The target is a TY-Chap central domain-containing protein from Myxococcota, and the sequence used here may represent just one of its domains.

Target sequence: MSKDAASAARVSIARIEQTLADSPAFVRVEPRFYVVRQGTAYIYIQILPWEPDRAVVRFVAQLVRGVEMTPDLAMKLLRMNARLRFGAFGYVAQGACVVLVHTLLGGETLDPDEILAALRDMSVIADEYDDRIFEEFGGHRMQDLIDASAASEFFDDTVHPRDWSDA

The site combines strands and helices. The target's strands supply nonpolar V27, V29, F33 and V35, along with polar E30, Y44, Q62 and R65. Its helices add Q94, the acidic E153 and a hydrophobic surface that includes M142, L145, I146, F154 and F155. The binder is an 86-residue helical minibinder that engages this site mainly through its second helix.

Starting binder: ESYLSRSIDYVSGLDENPDEESRENIKKIILKLVFGLSEVFPDEEELKDFLKKFKKYSNNPKKFAELLKEIAEKVNEDDLDEVEGV

The predicted pose of the binder on its target:
């Protein structure tokens, strides 16, 4: 990674952490990898190098795993993609996982308002569509898998019963 | 070096009675891997069994490291899309 790309990543890290620092539902897992719980959706954020002097910030929600990609499901996801403000549905064949992905430019122009808008919009879509995909096509919602793990303790609402809000 | 390999090295070096920071780091490892495990364990029941073991052994570094090594064997079989969050 070039010196300039490392700088763009560093600025992006600072921006993400400043924007989300006060959220009780924000976890830094390792440098350049974060998880946010928004509503009932879990969104992970990666900061990745791009070109010699740039970075990108990727937002990913895994909705449902273990779901067979059929023509009906594929067409449904493609039609929804044409209507989304932020993000697009994708499919990871290994694990048979339907995902929602969005990418922002990192660095000095990374805007806190865009970070928050993306998280809010993606969480609404992920919460609505993980249920609908699960009910119609099967599989398992990723929120249920994470909630069953010990890691869900980072996001325990009983620790912050009154200060949790829509962020 | 892969996130899984670094995690194995980290957990293998922990005291048998981990302090609060060490337990928190184990939970972070679980959180990161859950996103990648859906790509590693296509069978639902196998994935659920691993998540239960992660929870059961989150305070037992020796057994947790053994679980991570078990995952590492499966990742080598499917290394094209390893535990990367994309």
């Amino acid at each position: 990674m070039s010196k300039d790309a490392a700088s763009a990543a560093r600025v992006s890290i600072a921006r993400i952490e400043q924007t989300l620092a006060d959220s009780p539902a924000f976890v830094r897992v390792e440098p350049r990898f974060y998880v946010v719980r928004q509503g009932t959706a879990y969104i992970y954020i990666q900061i990745l190098p791009w070109e010699p002097d740039r970075a990108v910030v990727r937002f990913v929600a895994q909705l449902v795993r273990g779901v067979e990609m059929t023509p009906d499901l594929a067409m449904k996801l493609l039609r929804m993609n044409a209507r989304l403000r932020f993000g697009a549905f994708g499919y990871v064949a290994q694990g048979a996982c339907v995902v929602l992905v969005h990418t922002l430019l990192g660095g000095e122009t990374l805007d806190p308002d865009e970070i928050l808008a993306a998280l809010r919009d993606m969480s609404v879509i992920a919460d609505e569509y993980d249920d609908r995909i699960f009910e119609e096509f099967g599989g398992h919602r990723m929120q249920d898998l994470i909630d069953a793990s010990a890691a869900s303790e980072f996001f325990d609402d009983t620790v912050h019963p009154r200060d949790w809000s829509d962020a | 070096e892969s996130y899984l390999s670094r995690s194995i090295d980290y957990v293998s070096g922990l005291d048998e009675n981990p302090d609060e920071e060490s337990r928190e780091n184990i939970k972070k490892i679980i959180l990161k891997l859950v996103f990648g495990l859906s790509e590693v364990f296509p069978d639902e029941e196998e994935l659920k069994d691993f998540l239960k073991k992660f929870k059961k052994y989150s305070n037992n570094p020796k057994k947790f490291a053994e679980l991570l090594k078990e995952i590492a064997e499966k990742v080598n079989e499917d290394d094209l899309d390893e535990v990367e969050g994309v």

Every structure and outcome described here comes from prediction, and none has been measured. Each mutant is compared with the parent sequence, meaning the best design up to that point.

N17D changes a binder loop residue that makes no lasting contact with the target. The modelled interaction stays about the same, and the parent sequence is kept. The aspartate finds no partner either, so its charge probably lies too far away to matter.

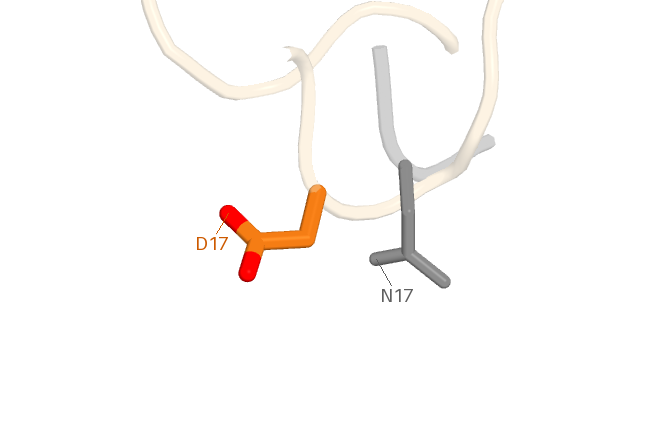
Binder substitution N17D, with the old side chain in gray and the new one in orange; target residues, otherwise blue, are too distant to appear. Throughout, dashed lines are the polar contacts of just the one model drawn; the discussion ignores those that don't recur across predictions.

Y3E/K27R/E39N alters the binder's first two helices. Y3 rests against target E30, K27 pairs with target E153 and touches F154, and E39 lies against target Q94. The modelled interaction gets weaker, and the mutant is dropped. Arginine keeps the salt bridge, but N39 only grazes the target, and E3 puts a negative charge beside target E30, which loses its bridge to binder R6. Repulsion is a plausible cause, though the substitutions are not separated.

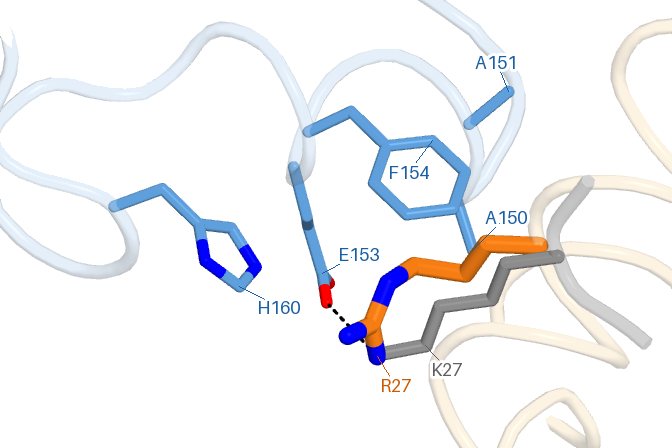
Binder substitution K27R beside target A150, A151, E153, F154 and H160.

E24A shortens a second-helix side chain that leans on target F154. There is little change in the modelled interaction, so E24 stays. Alanine still touches F154 and also meets target P161, suggesting that this position has no need of a carboxylate.

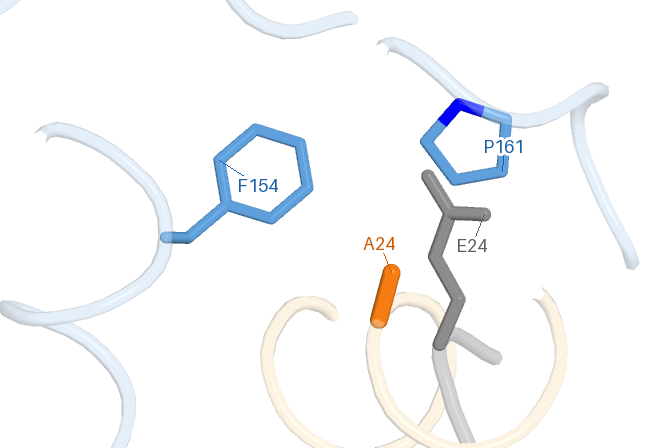
Binder substitution E24A with target F154 and P161.

K27R/K32I/K48S replaces three binder lysines. K27 bridges to target E153, K32 lies across target V29 and F33 while pairing with E30, and K48 in the third helix has no steady partner. This mutant weakens the modelled interaction and is set aside. R27 retains its bridge and S48 remains unengaged, while I32 keeps the nonpolar contacts but cannot pair with E30. Lysine offers both a greasy stem and a charged tip, and losing that tip at position 32 may be the cost.

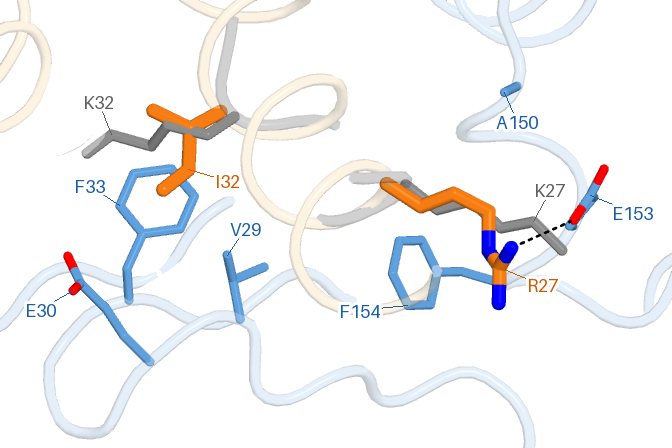
Binder substitutions K27R/K32I among target V29, E30, F33, A150, E153 and F154.

E39M, near the end of the second helix, replaces the glutamate that rests on target Q94. The modelled interaction gets stronger, and this mutant becomes the parent sequence. Methionine settles among target Q62, V92, C97 and V99, and its backbone hydrogen-bonds to that of G95. Burying a flexible, nonpolar side chain in this largely hydrophobic patch likely explains the gain. Binder E44 also acquires a salt bridge to target R65.

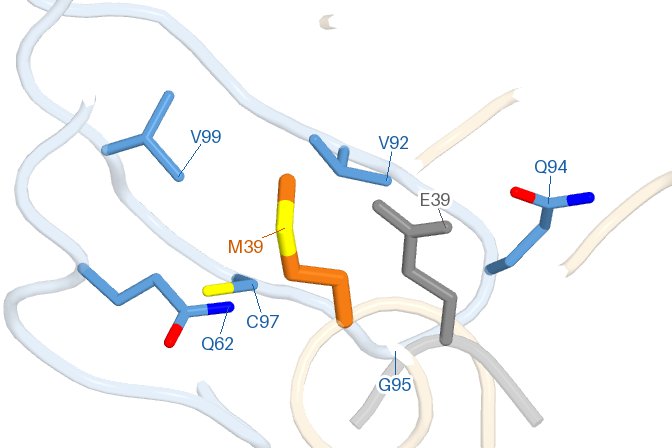
Binder substitution E39M with target Q62, V92, Q94, G95, C97 and V99.

In K28R/L37K, both positions lie on the second helix. K28 hydrogen-bonds to the backbone of target R28 and touches V29 and F154, while L37 just brushes target R65. The result is a weaker modelled interaction, and neither substitution is kept. Arginine reproduces the lysine's contacts, and K37 reaches target Q94. However, the binder shifts, and its M39 loses target V92, G95 and C97, which may account for the decline.

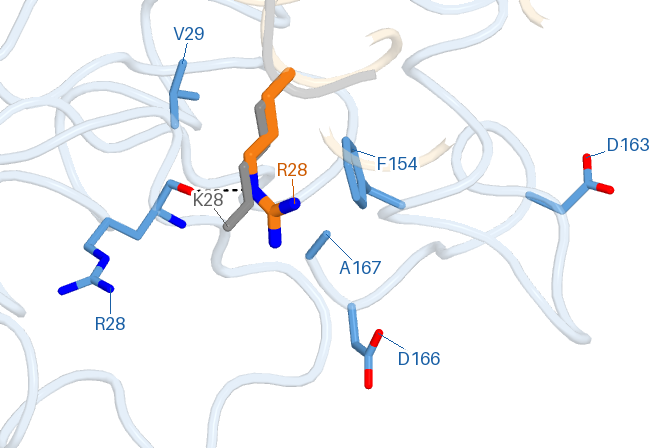
Binder substitution K28R near target R28, V29, F154, D163, D166 and A167.

L31I/G85E changes a second-helix leucine nestled among target V27, V29, V35, A151, F154 and F155, plus a tail glycine with no stable contact in this parent. The modelled interaction holds level, and the parent sequence stands. I31 reaches only V29, F154 and F155, and E85 stays free. Salt bridges from binder R6 and K27 disappear while K55 gains one to target E153, so gains may offset losses.

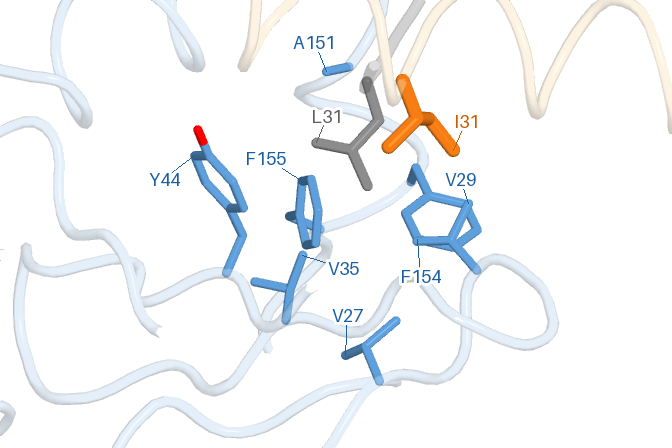
Binder substitution L31I amid target V27, V29, V35, Y44, A151, F154 and F155.

I30Y/L31V/S38L varies that same leucine together with I30, which skims target S149, A150 and A151, and S38, whose backbone bonds to target R65. The modelled interaction is essentially unchanged, so nothing is carried forward. V31 covers less of the hydrophobic patch, but Y30 lies against target A150 and A151, and L38 adds target L145 and I146. The larger side chains may compensate for the smaller one.

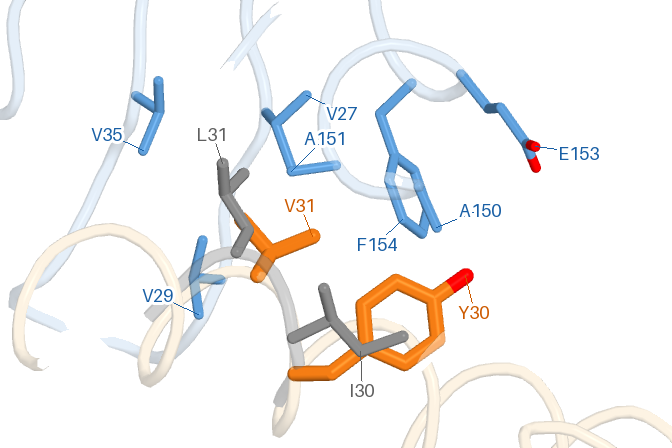
Binder substitutions I30Y/L31V with target V27, V29, V35, A150, A151, E153 and F154.

F35E puts an acid in place of a second-helix ring that currently touches target F33 and Y44. The modelled interaction gets neither stronger nor weaker, and F35 is retained. Glutamate contacts target Y44 and M142 and makes a backbone hydrogen bond to Q62. Its methylene groups may stand in for part of the ring.

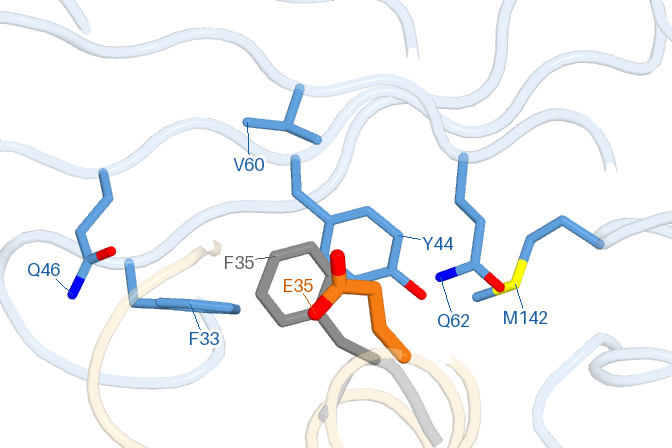
Binder substitution F35E beside target F33, Y44, Q46, V60, Q62 and M142.

K27L/M39S/V86S replaces the lysine paired with target E153, the methionine seated by target V92, C97 and V99, and a terminal valine that grazes target V101. Here the modelled interaction weakens, leaving the parent sequence in place. L27 still touches the target but forms no salt bridge, S39 reaches only target Q94, and S86 has no regular contact. Both the lost charge pair and the vacated patch could contribute.

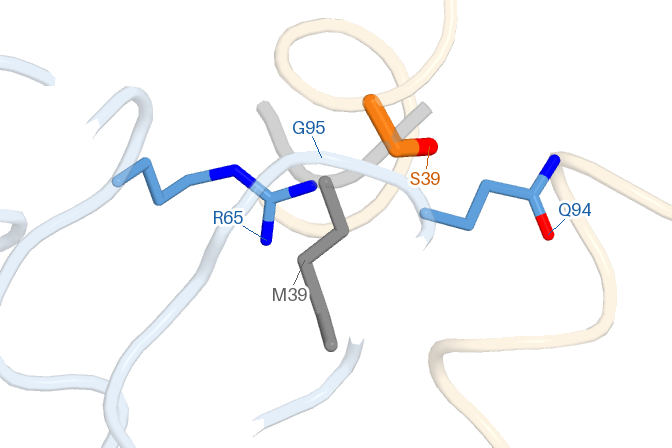
Binder substitution M39S near target R65, Q94 and G95, with the old binder overlaid on the new pose.

S38A/S58K exchanges two serines: S38, bonded through its backbone to target R65, and the loop residue S58, which scarcely reaches target A150. Together they strengthen the modelled interaction, and both enter the parent sequence. Alanine preserves the backbone bond, which needs no hydroxyl, and K58 forms a salt bridge with target E153. That added charge pair is an appealing explanation, although neither substitution is tested alone.

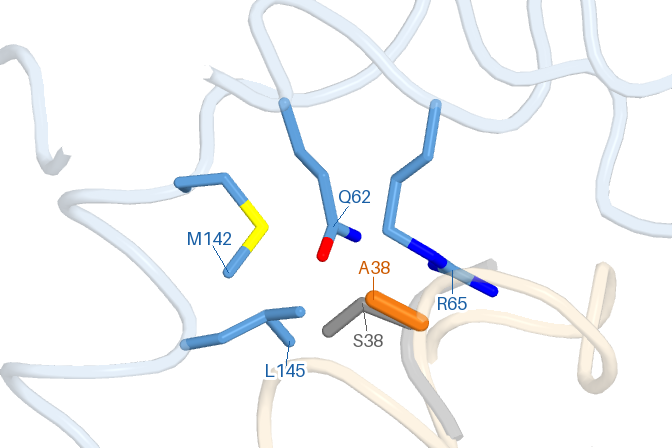
Binder substitution S38A with target Q62, R65, M142 and L145.

M39E/F41M/L47Y returns position 39, in the patch around target V92, to glutamate. It also changes two partners of target R65: loop residue F41, which bonds through its backbone, and third-helix L47, which lies against it. A stronger modelled interaction follows, making this the parent sequence. E39 now hydrogen-bonds to target Y44 and Q62 while holding on to V92 and G95. M41 keeps the backbone bond, and Y47 spans target R65 and L145. Since methionine outperforms glutamate in the starting background, either the altered surroundings suit glutamate better or the other substitutions outweigh its cost.

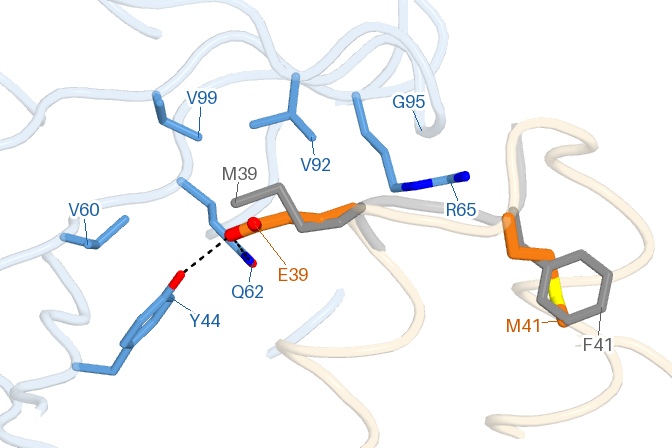
Binder substitutions M39E/F41M among target Y44, V60, Q62, R65, V92, G95 and V99.

K28L/M41I swaps the lysine that bonds to the backbone of target R28 and the methionine whose own backbone bonds to target R65. The modelled interaction barely moves, and the mutant is not adopted. L28 touches only target F154, suggesting that the lysine's hydrogen bond is dispensable. I41 holds R65 just as phenylalanine and methionine do, as expected for a main-chain contact.

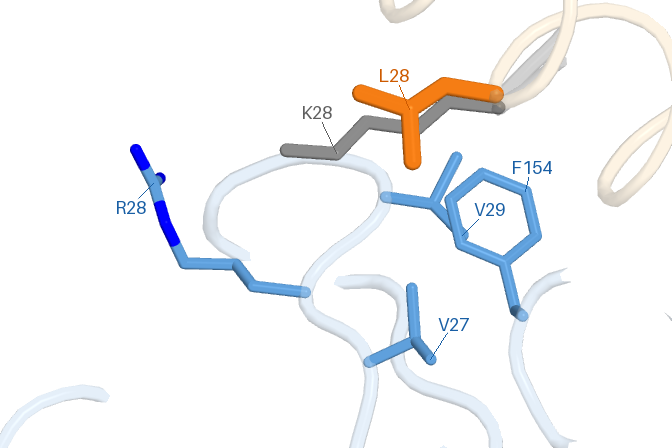
Binder substitution K28L beside target V27, R28, V29 and F154.

V86W enlarges the binder's C-terminal residue, which has no persistent contact in this parent. With the modelled interaction much as before, valine stays. Tryptophan does reach target V56, but a contact made by a presumably mobile chain end may be worth little.

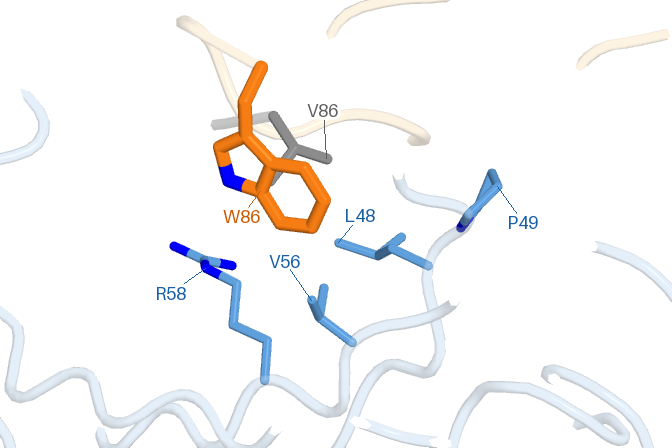
Binder substitution V86W near target L48, P49, V56 and R58.

K28Y/F35D revisits two second-helix positions. K28 contacts target R28, V29 and F154, and F35 now sits among target V35, Y42, Y44, Q62 and I146. The modelled interaction gets far weaker, and the mutant is discarded. Y28 lies on target V27, V29 and F154 without the hydrogen bond. D35 retains only Y44 and Q62, and binder E39 loses its bond to Y44. A short, charged side chain may be costly to bury here. Still, the tolerated F35E involves a longer acid and a different parent, so the blame cannot be assigned to charge or to D35 alone.

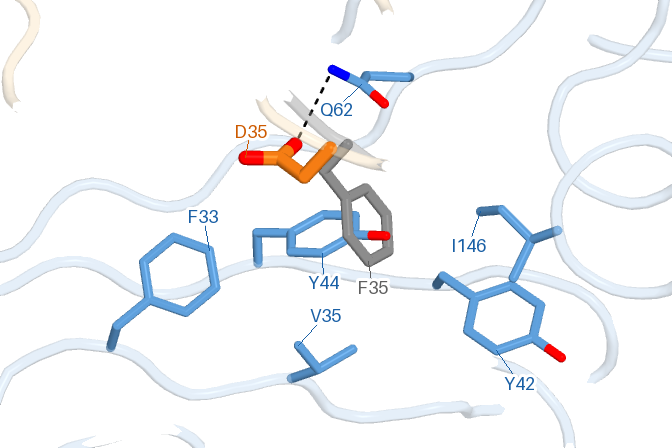
Binder substitution F35D amid target F33, V35, Y42, Y44, Q62 and I146.

L31A/A38Q/K48L changes the leucine between the target's strand valines and helical phenylalanines, the alanine next to target M142 and R65, and a lysine now resting on target L145. The modelled interaction is much weaker, so the parent sequence remains. A31 touches only target F155, Q38 adds a hydrogen bond to target Q62, and L48 makes only glancing contact. The binder shifts, and its R6 loses the bridge to target E30. Alanine may be too small for a space where isoleucine and valine are tolerated, though glutamine could also displace the helix.

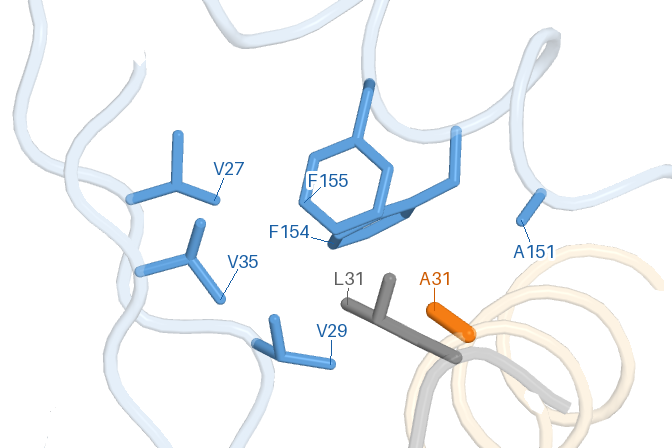
Binder substitution L31A with target V27, V29, V35, A151, F154 and F155.

E39N/E44T/D79K replaces three binder acids. E39 bonds to target Y44, Q62 and G95, third-helix E44 pairs with target R65, and fifth-helix D79 hydrogen-bonds to target Q94. The modelled interaction comes out weaker, and the substitutions are not retained. N39 keeps the bonds to Y44 and Q62 but loses target G95 and V92, T44 offers R65 a hydrogen bond in place of the salt bridge, and K79 disengages. These losses plausibly add up.

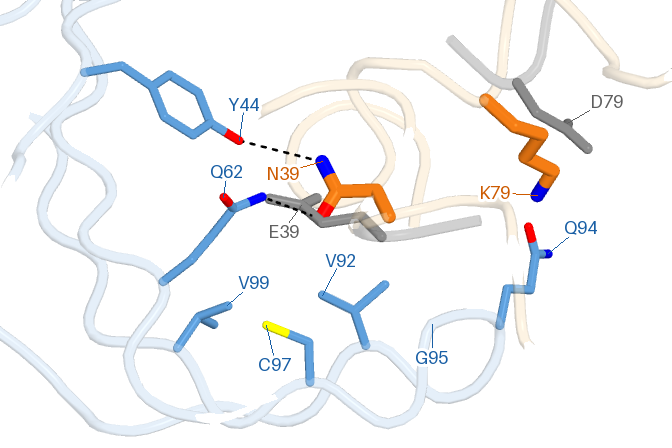
Binder substitutions E39N/D79K with target Y44, Q62, V92, Q94, G95, C97 and V99.

The best design overall carries S38A/F41M/L47Y/S58K, with position 39 back at its original glutamate. Its modelled interaction is far stronger than that of the starting binder, and its interface is predicted with confidence.

Final binder: ESYLSRSIDYVSGLDENPDEESRENIKKIILKLVFGLAEVMPDEEEYKDFLKKFKKYKNNPKKFAELLKEIAEKVNEDDLDEVEGV

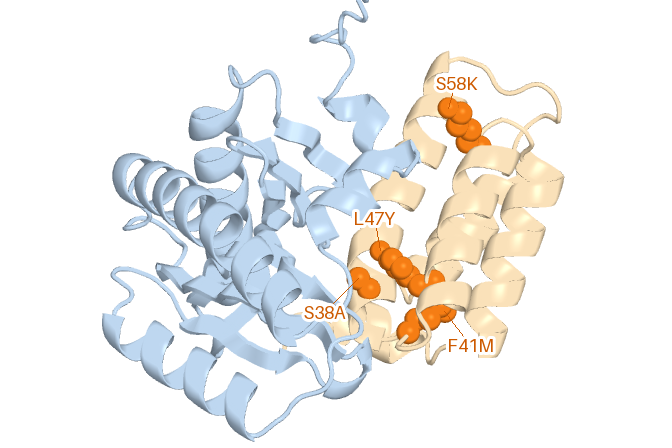
The final complex, with the target in pale blue, the binder in pale orange and side chains that differ from the start as orange spheres.

The predictions favor a binder whose second helix lays nonpolar side chains across the target's strands and helices. Binder position 31 suits leucine, facing target V27, V29, V35, F154 and F155, with isoleucine or valine tolerated in the combinations tried. Phenylalanine at position 35 covers the area around target Y44, although glutamate matches it in one background. Position 39 favors a side chain long enough to reach target V92, either methionine or, in the final setting, a glutamate bonded to target Y44 and Q62. Positions 38 and 41 hold target R65 through the backbone and accept several side chains.

Around this core, the favored designs use complementary charges: binder R6 and K32 against target E30, K27 and K58 against target E153, and E44 against target R65, with binder Y47 lying alongside. The changes to avoid, all inferred from combined substitutions, are an acid beside target E30, removal of the charges at positions 27, 32 or 44, alanine at 31, aspartate at 35, and short polar residues at 39. Both mutants that shift the binder on the target also weaken the modelled interaction, while the substitutions tried at loop position 17 and in the tail bring no predicted gain.